Researcher: The target is RNA pyrophosphohydrolase, with this sequence: MIDSDGFRPNVGIILANEAGQVLWARRINQEAWQFPQGGINDRETPEEALYRELNEEVGLEAGDVRILACTRGWLRYRLPQRLVRTHSQPLCIGQKQKWFLLRLMSDEARVRMDITSKPEFDGWRWVSYWYPLGQVVTFKREVYRRALKELAPRLLARD

The starting design is an 80-residue minibinder: MDETFKKLIEAVINAKSPKSFFKYQNLAVDAFITGDVSEDAFELLMKLLKEIAEKHPEYREEAMSMIEALKYLYKEKKEE

Computed backbone of the complex, before any changes:
């Protein structure tokens, strides 16, 4: 549900392997790459939305991952004006996100992006943890910087 | 220049497996972000990444993207 300031609540997924690389996904029919992300439905907690999006977009179940950390507050980005749907009510001007750092506990062969009838991604690969900050579309870059910076210490923590 | 940071740089250069390479790279960037960042430390890390891009084709794209990421991180830290 879009909030009173025009922001849609959303979760972002940073899925790390044991080498400390993170999953980076290509938007279907585009040369645009991003972390998996998705909206938080009415009456969902952020964690419930995380597991639903993890399954829908990445094909993994809760047992395939361990949550290492979540960002503490909302991280907001605004859409470029050209992407704002001005005829929509309520007007959505951007997203507010909670970001989760996950550890993959299962074989990476279990990753699937084609389990739904409307997949968001058509490919993925492992990249270094900070690689996405250099690649992400400009209007998301500050949110990526803040999320990656907050979560980085948990990537290196034992257990 | 911090000796811990220099050791991490050397560990990246000398890494013998992908796991070690990414572990030490992540630690070096974390040390860069959380420490008192000097222009010398930034330039050293940039020089390392350029060397990786030249000598290790398997890491070239990641090194180049890391260079862009670090420019952004350095700019934001200087503005704080």
């Amino acid at each position: 549900m879009i909030d009173s300031d025009g922001f849609r609540p959303n979760v972002g997924i940073i899925l790390a392997n044991e080498a400390g690389q993170v999953l980076w996904a290509r938007r279907i029919n585009q040369e645009a790459w991003q972390f998996p992300q998705g909206g938080i439905n009415d009456r969902e907690t952020p964690e419930e939305a995380l597991y639903r999006e993890l399954n829908e977009e990445v094909g993994l179940e809760a047992g395939d991952v361990r949550i290492l950390a979540c960002t503490r507050g909302w991280l907001r980005y605004r859409l470029p004006q050209r992407l704002v749907r001005t005829h929509s009510q309520p007007l959505c001007i951007g997203q507010k996100q909670k970001w989760f750092l996950l550890r993959l506990m299962s074989d990476e062969a279990r990753v699937r992006m084609d389990i739904t009838s409307k997949p968001e991604f058509d490919g993925w690969r492992w990249v270094s943890y900070w690689y996405p900050l250099g690649q992400v579309v400009t209007f998301k870059r500050e949110v990526y910087r803040r999320a990656l910076k907050e979560l980085a210490p948990r990537l290196l923590a034992r257990d | 220049m911090d000796e811990t940071f220099k050791k991490l740089i050397e560990a990246v250069i000398n890494a013998k497996s992908p796991k070690s390479f990414f572990k030490y790279q992540n630690l070096a960037v974390d040390a860069f972000i959380t420490g008192d960042v000097s222009e010398d430390a930034f330039e050293l890390l940039m020089k390392l990444l350029k060397e990786i891009a030249e000598k290790h084709p398997e890491y070239r794209e990641e090194a180049m993207s890391m260079i862009e990421a670090l420019k952004y991180l350095y700019k934001e830290k200087k503005e704080e």

Where does it sit?

Modeller: On a mostly helical surface around the target's Trp130, Tyr131, Leu133 and Leu156, bordered by charged residues, which it meets with helices 2 and 4. All structures and outcomes here are computed predictions, untested by experiment. Residues numbered above 80 are the target's; the rest are the binder's unless I say otherwise.

Researcher: What does phenylalanine 22 to glutamine do, in helix 2?

Modeller: It is predicted to be neutral, so the parent, our best design so far, stays. Phe22 rests against the target's Gln21 and Ser128, whereas glutamine finds no lasting partner. That packing seems dispensable.

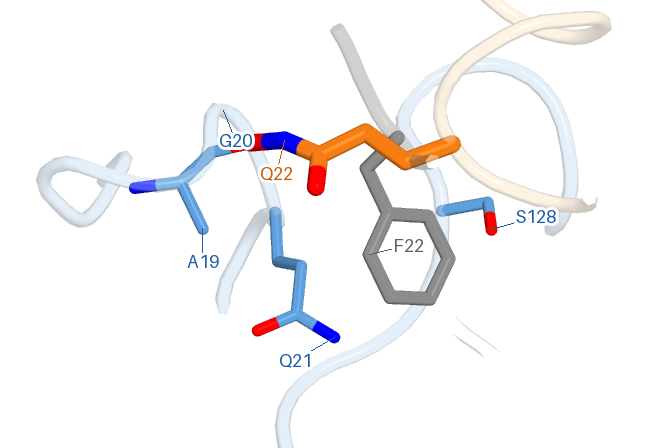
Phenylalanine 22 to glutamine, old side chain gray and new orange, with the target's Gln21 and Ser128 in blue. These views use one predicted model apiece and draw its polar contacts as dashes; the text counts only contacts that most of the models share.

Researcher: And phenylalanine 22 to leucine, alanine 69 to methionine and glutamate 80 to lysine?

Modeller: This candidate ranks far worse and cannot be placed reliably. Ala69 lies against Leu133, where methionine might be crowded, but no single change can be blamed.

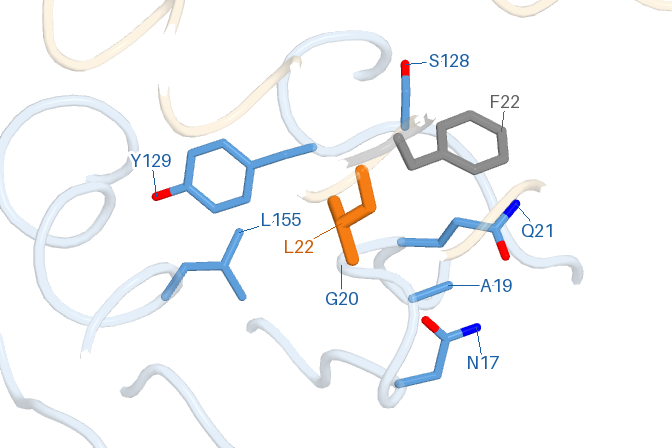
Phenylalanine 22 to leucine, overlaid on the parent's pose, near the target's Gln21 and Ser128.

Researcher: Serine 65 to histidine, in helix 4?

Modeller: That is expected to reduce affinity. Ser65 hydrogen-bonds to Gln135 and the backbone of Tyr131. A ring may not fit there, though the candidate's pose is too uncertain to tell.

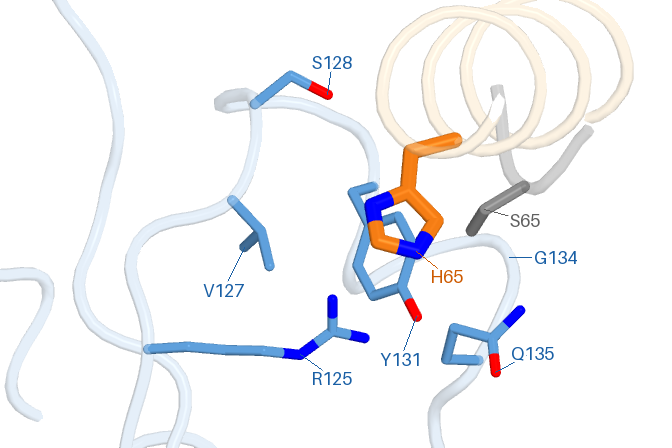
Serine 65 to histidine, overlaid on the parent's pose, near Tyr131 and Gln135.

Researcher: What about valine 29 to threonine, isoleucine 33 to glutamine and glutamate 62 to lysine?

Modeller: They are predicted to be severely damaging, with no dependable pose. Val29 and Ile33 both cover Trp130, and polar replacements probably suit its ring less well. The charge reversal at 62 may also contribute.

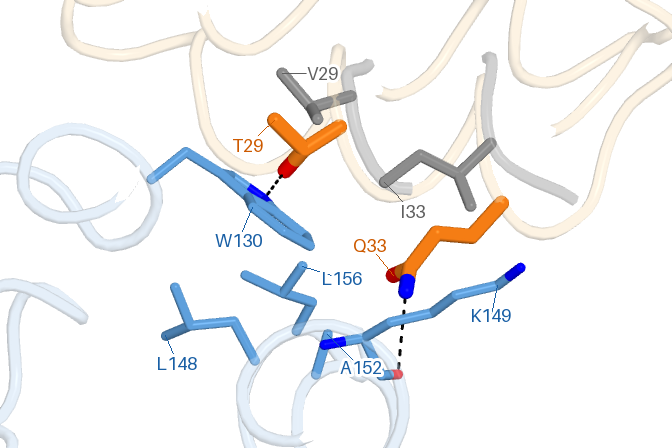
Isoleucine 33 to glutamine and valine 29 to threonine, beside Trp130 and Lys149.

Researcher: Methionine 66 to isoleucine?

Modeller: It ranks far better and becomes the parent. Methionine touches only Trp130, while isoleucine also reaches Tyr131, and Asp30 gains a hydrogen bond to Trp130. The stiffer, branched side chain plausibly seats helix 4 more snugly against both rings.

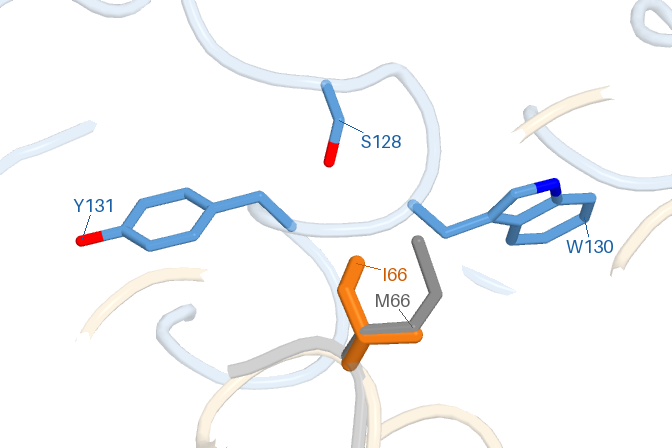
Methionine 66 to isoleucine, beside Trp130 and Tyr131.

Researcher: Glutamate 80 to tryptophan, in the binder's tail?

Modeller: The change is predicted to be deleterious. Glu80 forms a salt bridge with Lys149, which tryptophan merely grazes, and Asp30's hydrogen bond disappears. The ring apparently offers little in exchange for the charge pair.

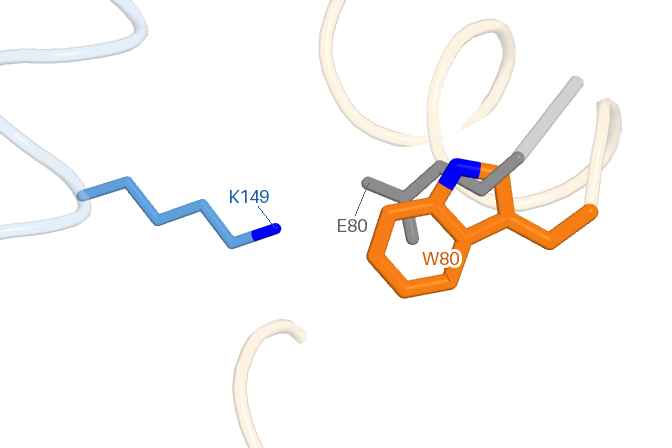
Glutamate 80 to tryptophan, near Lys149.

Researcher: How about alanine 69 to leucine, leucine 73 to alanine and glutamate 76 to glutamine?

Modeller: Together they rank far worse, and no trustworthy pose emerges. Leu73 nestles against Trp130, Leu133 and Arg145. Shortening it may leave a hollow that extra bulk at 69 cannot fill, though the effects are not separated.

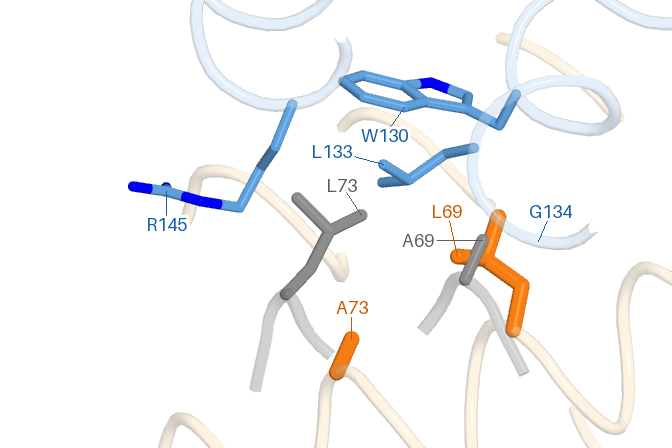
Alanine 69 to leucine and leucine 73 to alanine, near Trp130, Leu133 and Arg145.

Researcher: Glutamate 62 to asparagine?

Modeller: This is expected to enhance affinity and is carried forward. Asparagine keeps a hydrogen bond to Ser128 but gives up packing against Tyr131. Elsewhere, Asn26 gains contact with Trp130 and Leu156, while other contacts lapse. A shorter polar residue may let the helices settle differently.

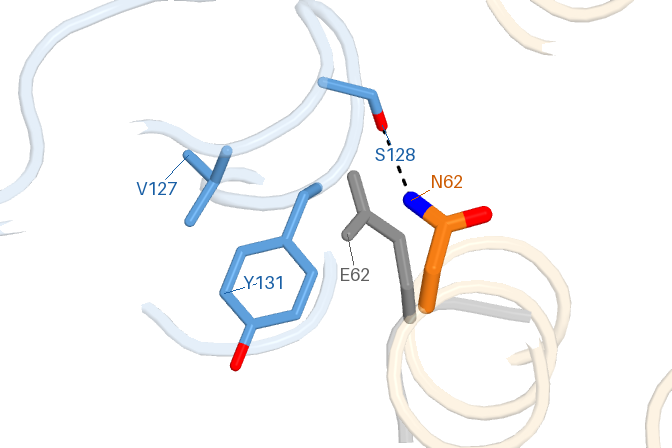
Glutamate 62 to asparagine, beside Ser128 and Tyr131.

Researcher: Aspartate 30 to tyrosine, serine 65 to alanine and glutamate 76 to lysine?

Modeller: The set is predicted to be advantageous, giving a new parent. Asp30 touches only Leu156, whereas tyrosine also spreads over Trp130, Ala152 and Pro153. Lys76 stays against Arg145 and removes a negative charge near Glu142. These gains presumably outweigh the hydrogen bonds lost at 65.

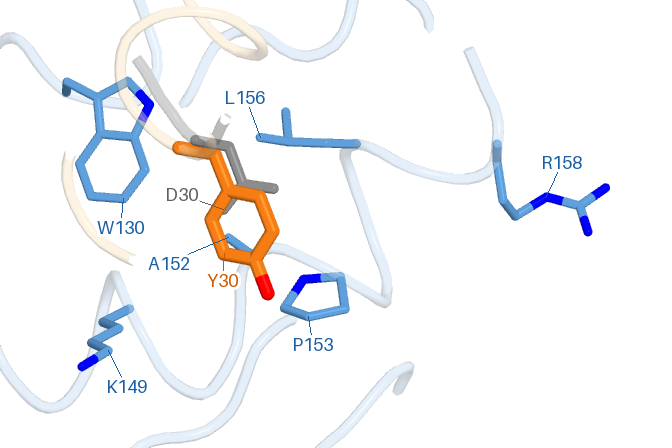
Aspartate 30 to tyrosine, among Trp130, Ala152, Pro153 and Leu156.

Researcher: What happens with asparagine 62 to tyrosine?

Modeller: It ranks far worse. Tyrosine trades the Ser128 hydrogen bond for one to the backbone of Trp126, and leans on Val127 and Tyr131. Meanwhile Asn26 and Tyr30 lose Trp130, suggesting that bulk here shifts helix 2 away from that ring.

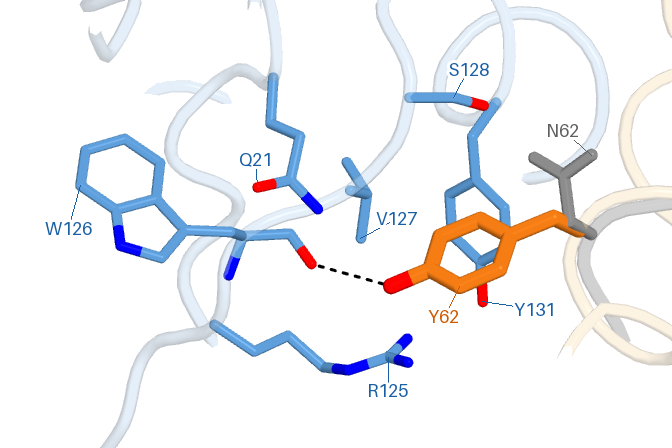
Asparagine 62 to tyrosine, near Trp126, Val127 and Tyr131.

Researcher: Alanine 65 to isoleucine, tyrosine 72 to alanine and lysine 76 to histidine?

Modeller: They are expected to reduce affinity sharply. Tyr72 lies along Arg141, Glu142 and Arg145, hydrogen-bonding to Glu142, and alanine keeps none of this. His76 lets go of Arg145, and Ile65 loses Gln135. Helix 4 probably forfeits much of its hold through these combined losses.

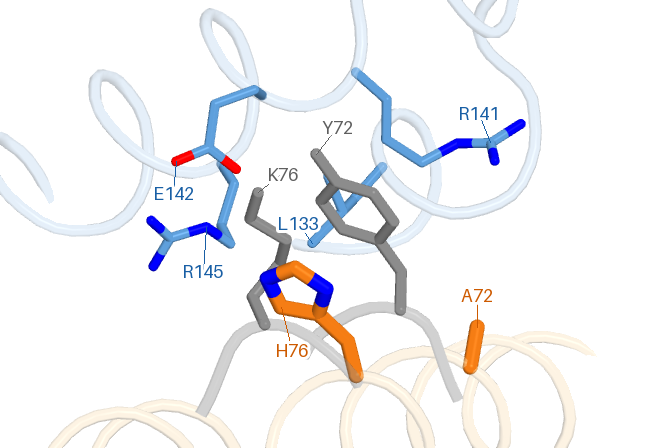
Tyrosine 72 to alanine and lysine 76 to histidine, near Arg141, Glu142 and Arg145.

Researcher: And phenylalanine 22 to histidine, lysine 23 to leucine and asparagine 62 to arginine?

Modeller: This candidate is predicted to be strongly deleterious. His22 touches the target's Gln21 instead of Ser128, Leu23 only brushes Leu156, and Arg62 brings positive charge near Arg125. As with tyrosine at 62, Asn26 and Tyr30 lose their packing against Trp130, so size may again matter.

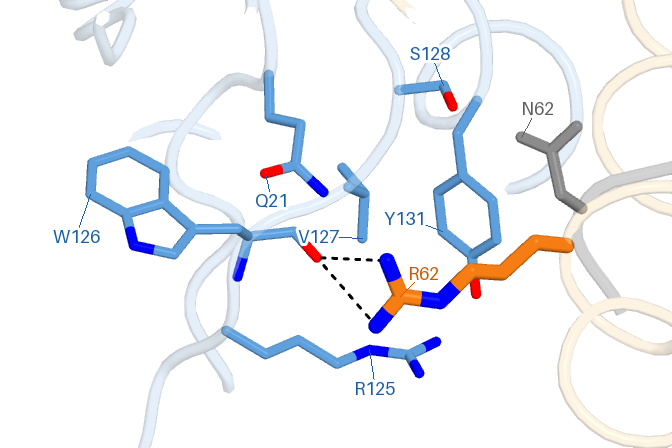
Asparagine 62 to arginine, near Arg125, Trp126 and Tyr131.

Researcher: Asparagine 26 to aspartate, leucine 27 to lysine and alanine 65 to serine?

Modeller: These are predicted to be beneficial, and all three are kept. Asp26 adds contact with Ser128 and a hydrogen bond to the backbone of Tyr129. Lys27 preserves leucine's packing against Leu156, while adding hydrogen bonds to the backbones of Leu156 and Ala157 and a salt bridge with Asp159. Ser65 regains its original hydrogen bonds. Any of these could contribute.

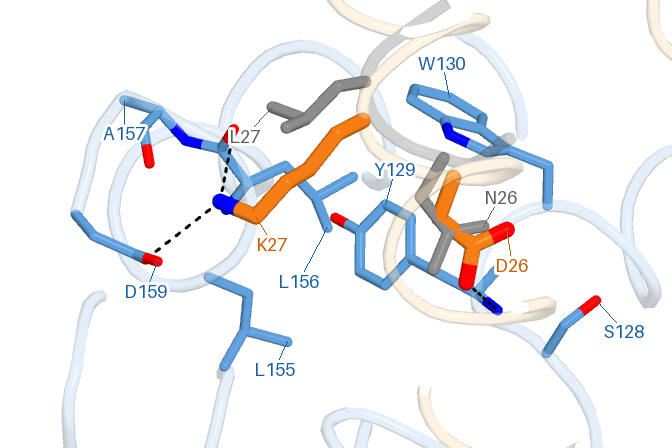
Asparagine 26 to aspartate and leucine 27 to lysine, near Tyr129, Leu156 and Asp159.

Researcher: Tyrosine 30 to phenylalanine, glutamate 61 to glutamine and isoleucine 66 to leucine?

Modeller: They are predicted to be tolerated, without gain, so the parent stays. Phe30 and Leu66 keep the same partners, suggesting that nonpolar packing is what counts there. Gln61 loses the salt bridge to Arg125 and the hydrogen bond to Tyr131.

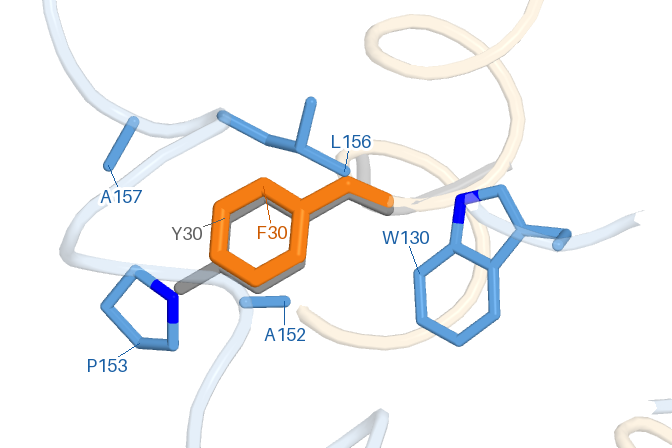
Tyrosine 30 to phenylalanine, among Trp130, Pro153 and Leu156.

Researcher: Glutamate 61 to aspartate?

Modeller: It ranks about level with the parent and is not adopted. The shorter acid still pairs with Arg125 and hydrogen-bonds to Tyr131.

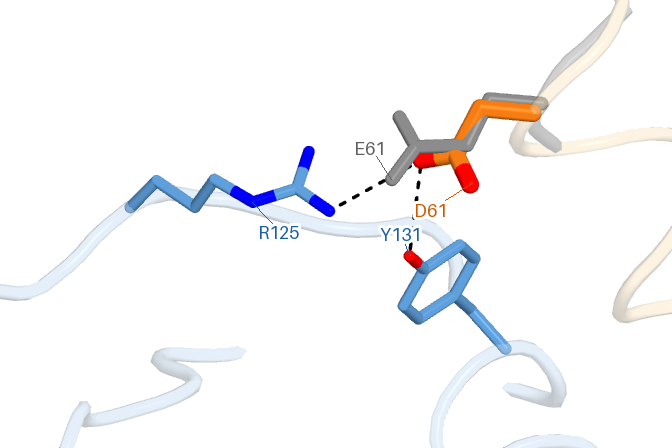
Glutamate 61 to aspartate, beside Arg125 and Tyr131.

Researcher: Glutamate 61 to arginine?

Modeller: That is predicted to be neutral, leaving the parent in place. Arginine still touches Tyr131, but puts a like charge beside Arg125 in place of the salt bridge. That bridge therefore seems to contribute little.

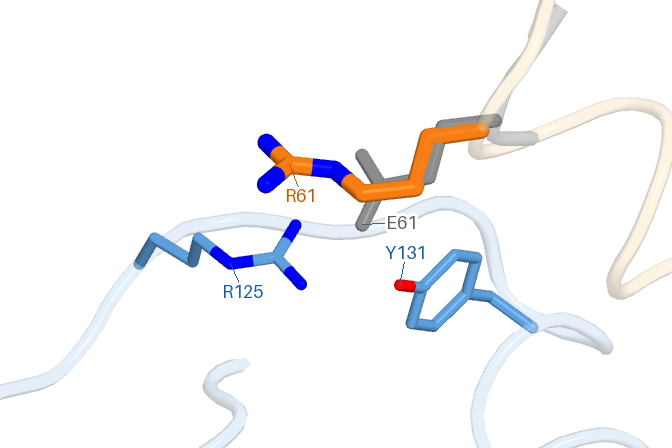
Glutamate 61 to arginine, beside Arg125 and Tyr131.

Researcher: Which design is best overall?

Modeller: The one carrying Asp26, Lys27, Tyr30, Asn62, Ile66 and Lys76. It ranks far better than the start and has a confidently predicted interface: MDETFKKLIEAVINAKSPKSFFKYQDKAVYAFITGDVSEDAFELLMKLLKEIAEKHPEYRENAMSIIEALKYLYKKKKEE

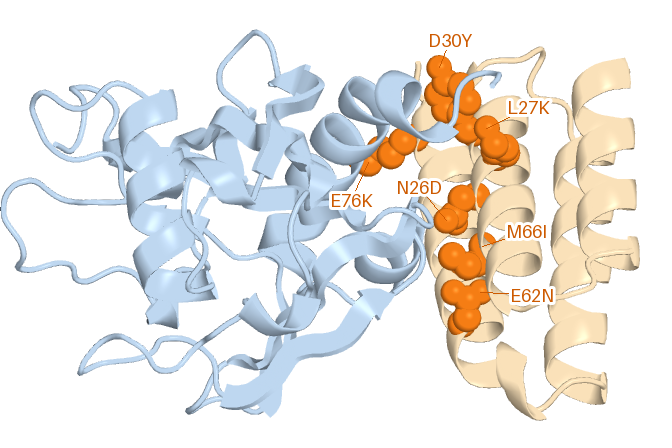
The final complex, target pale blue and binder pale orange, with side chains that differ from the start as orange spheres.

Researcher: What does this target want from a binder?

Modeller: The predictions favor nonpolar cover around Trp130, Tyr131 and Leu133. The clearest case is a branched hydrophobic residue at 66. Grouped changes also support an aromatic ring at 30 and keeping Val29, Ile33, Ala69 and Leu73.

Around that core, they favor a short polar residue at 62, a small one at 65, Tyr72 against Glu142 and an acid at 80. Asp26, Lys27 and Lys76 belong to favorable sets, though none is assessed alone. Positions 22 and 61 look permissive.

They argue against bulky residues at 62 or 65, and, less directly, against polar replacements at 29 and 33 or trimming 72 and 73 to alanine. New contacts at the rim appear unable to make up for lost packing around Trp130.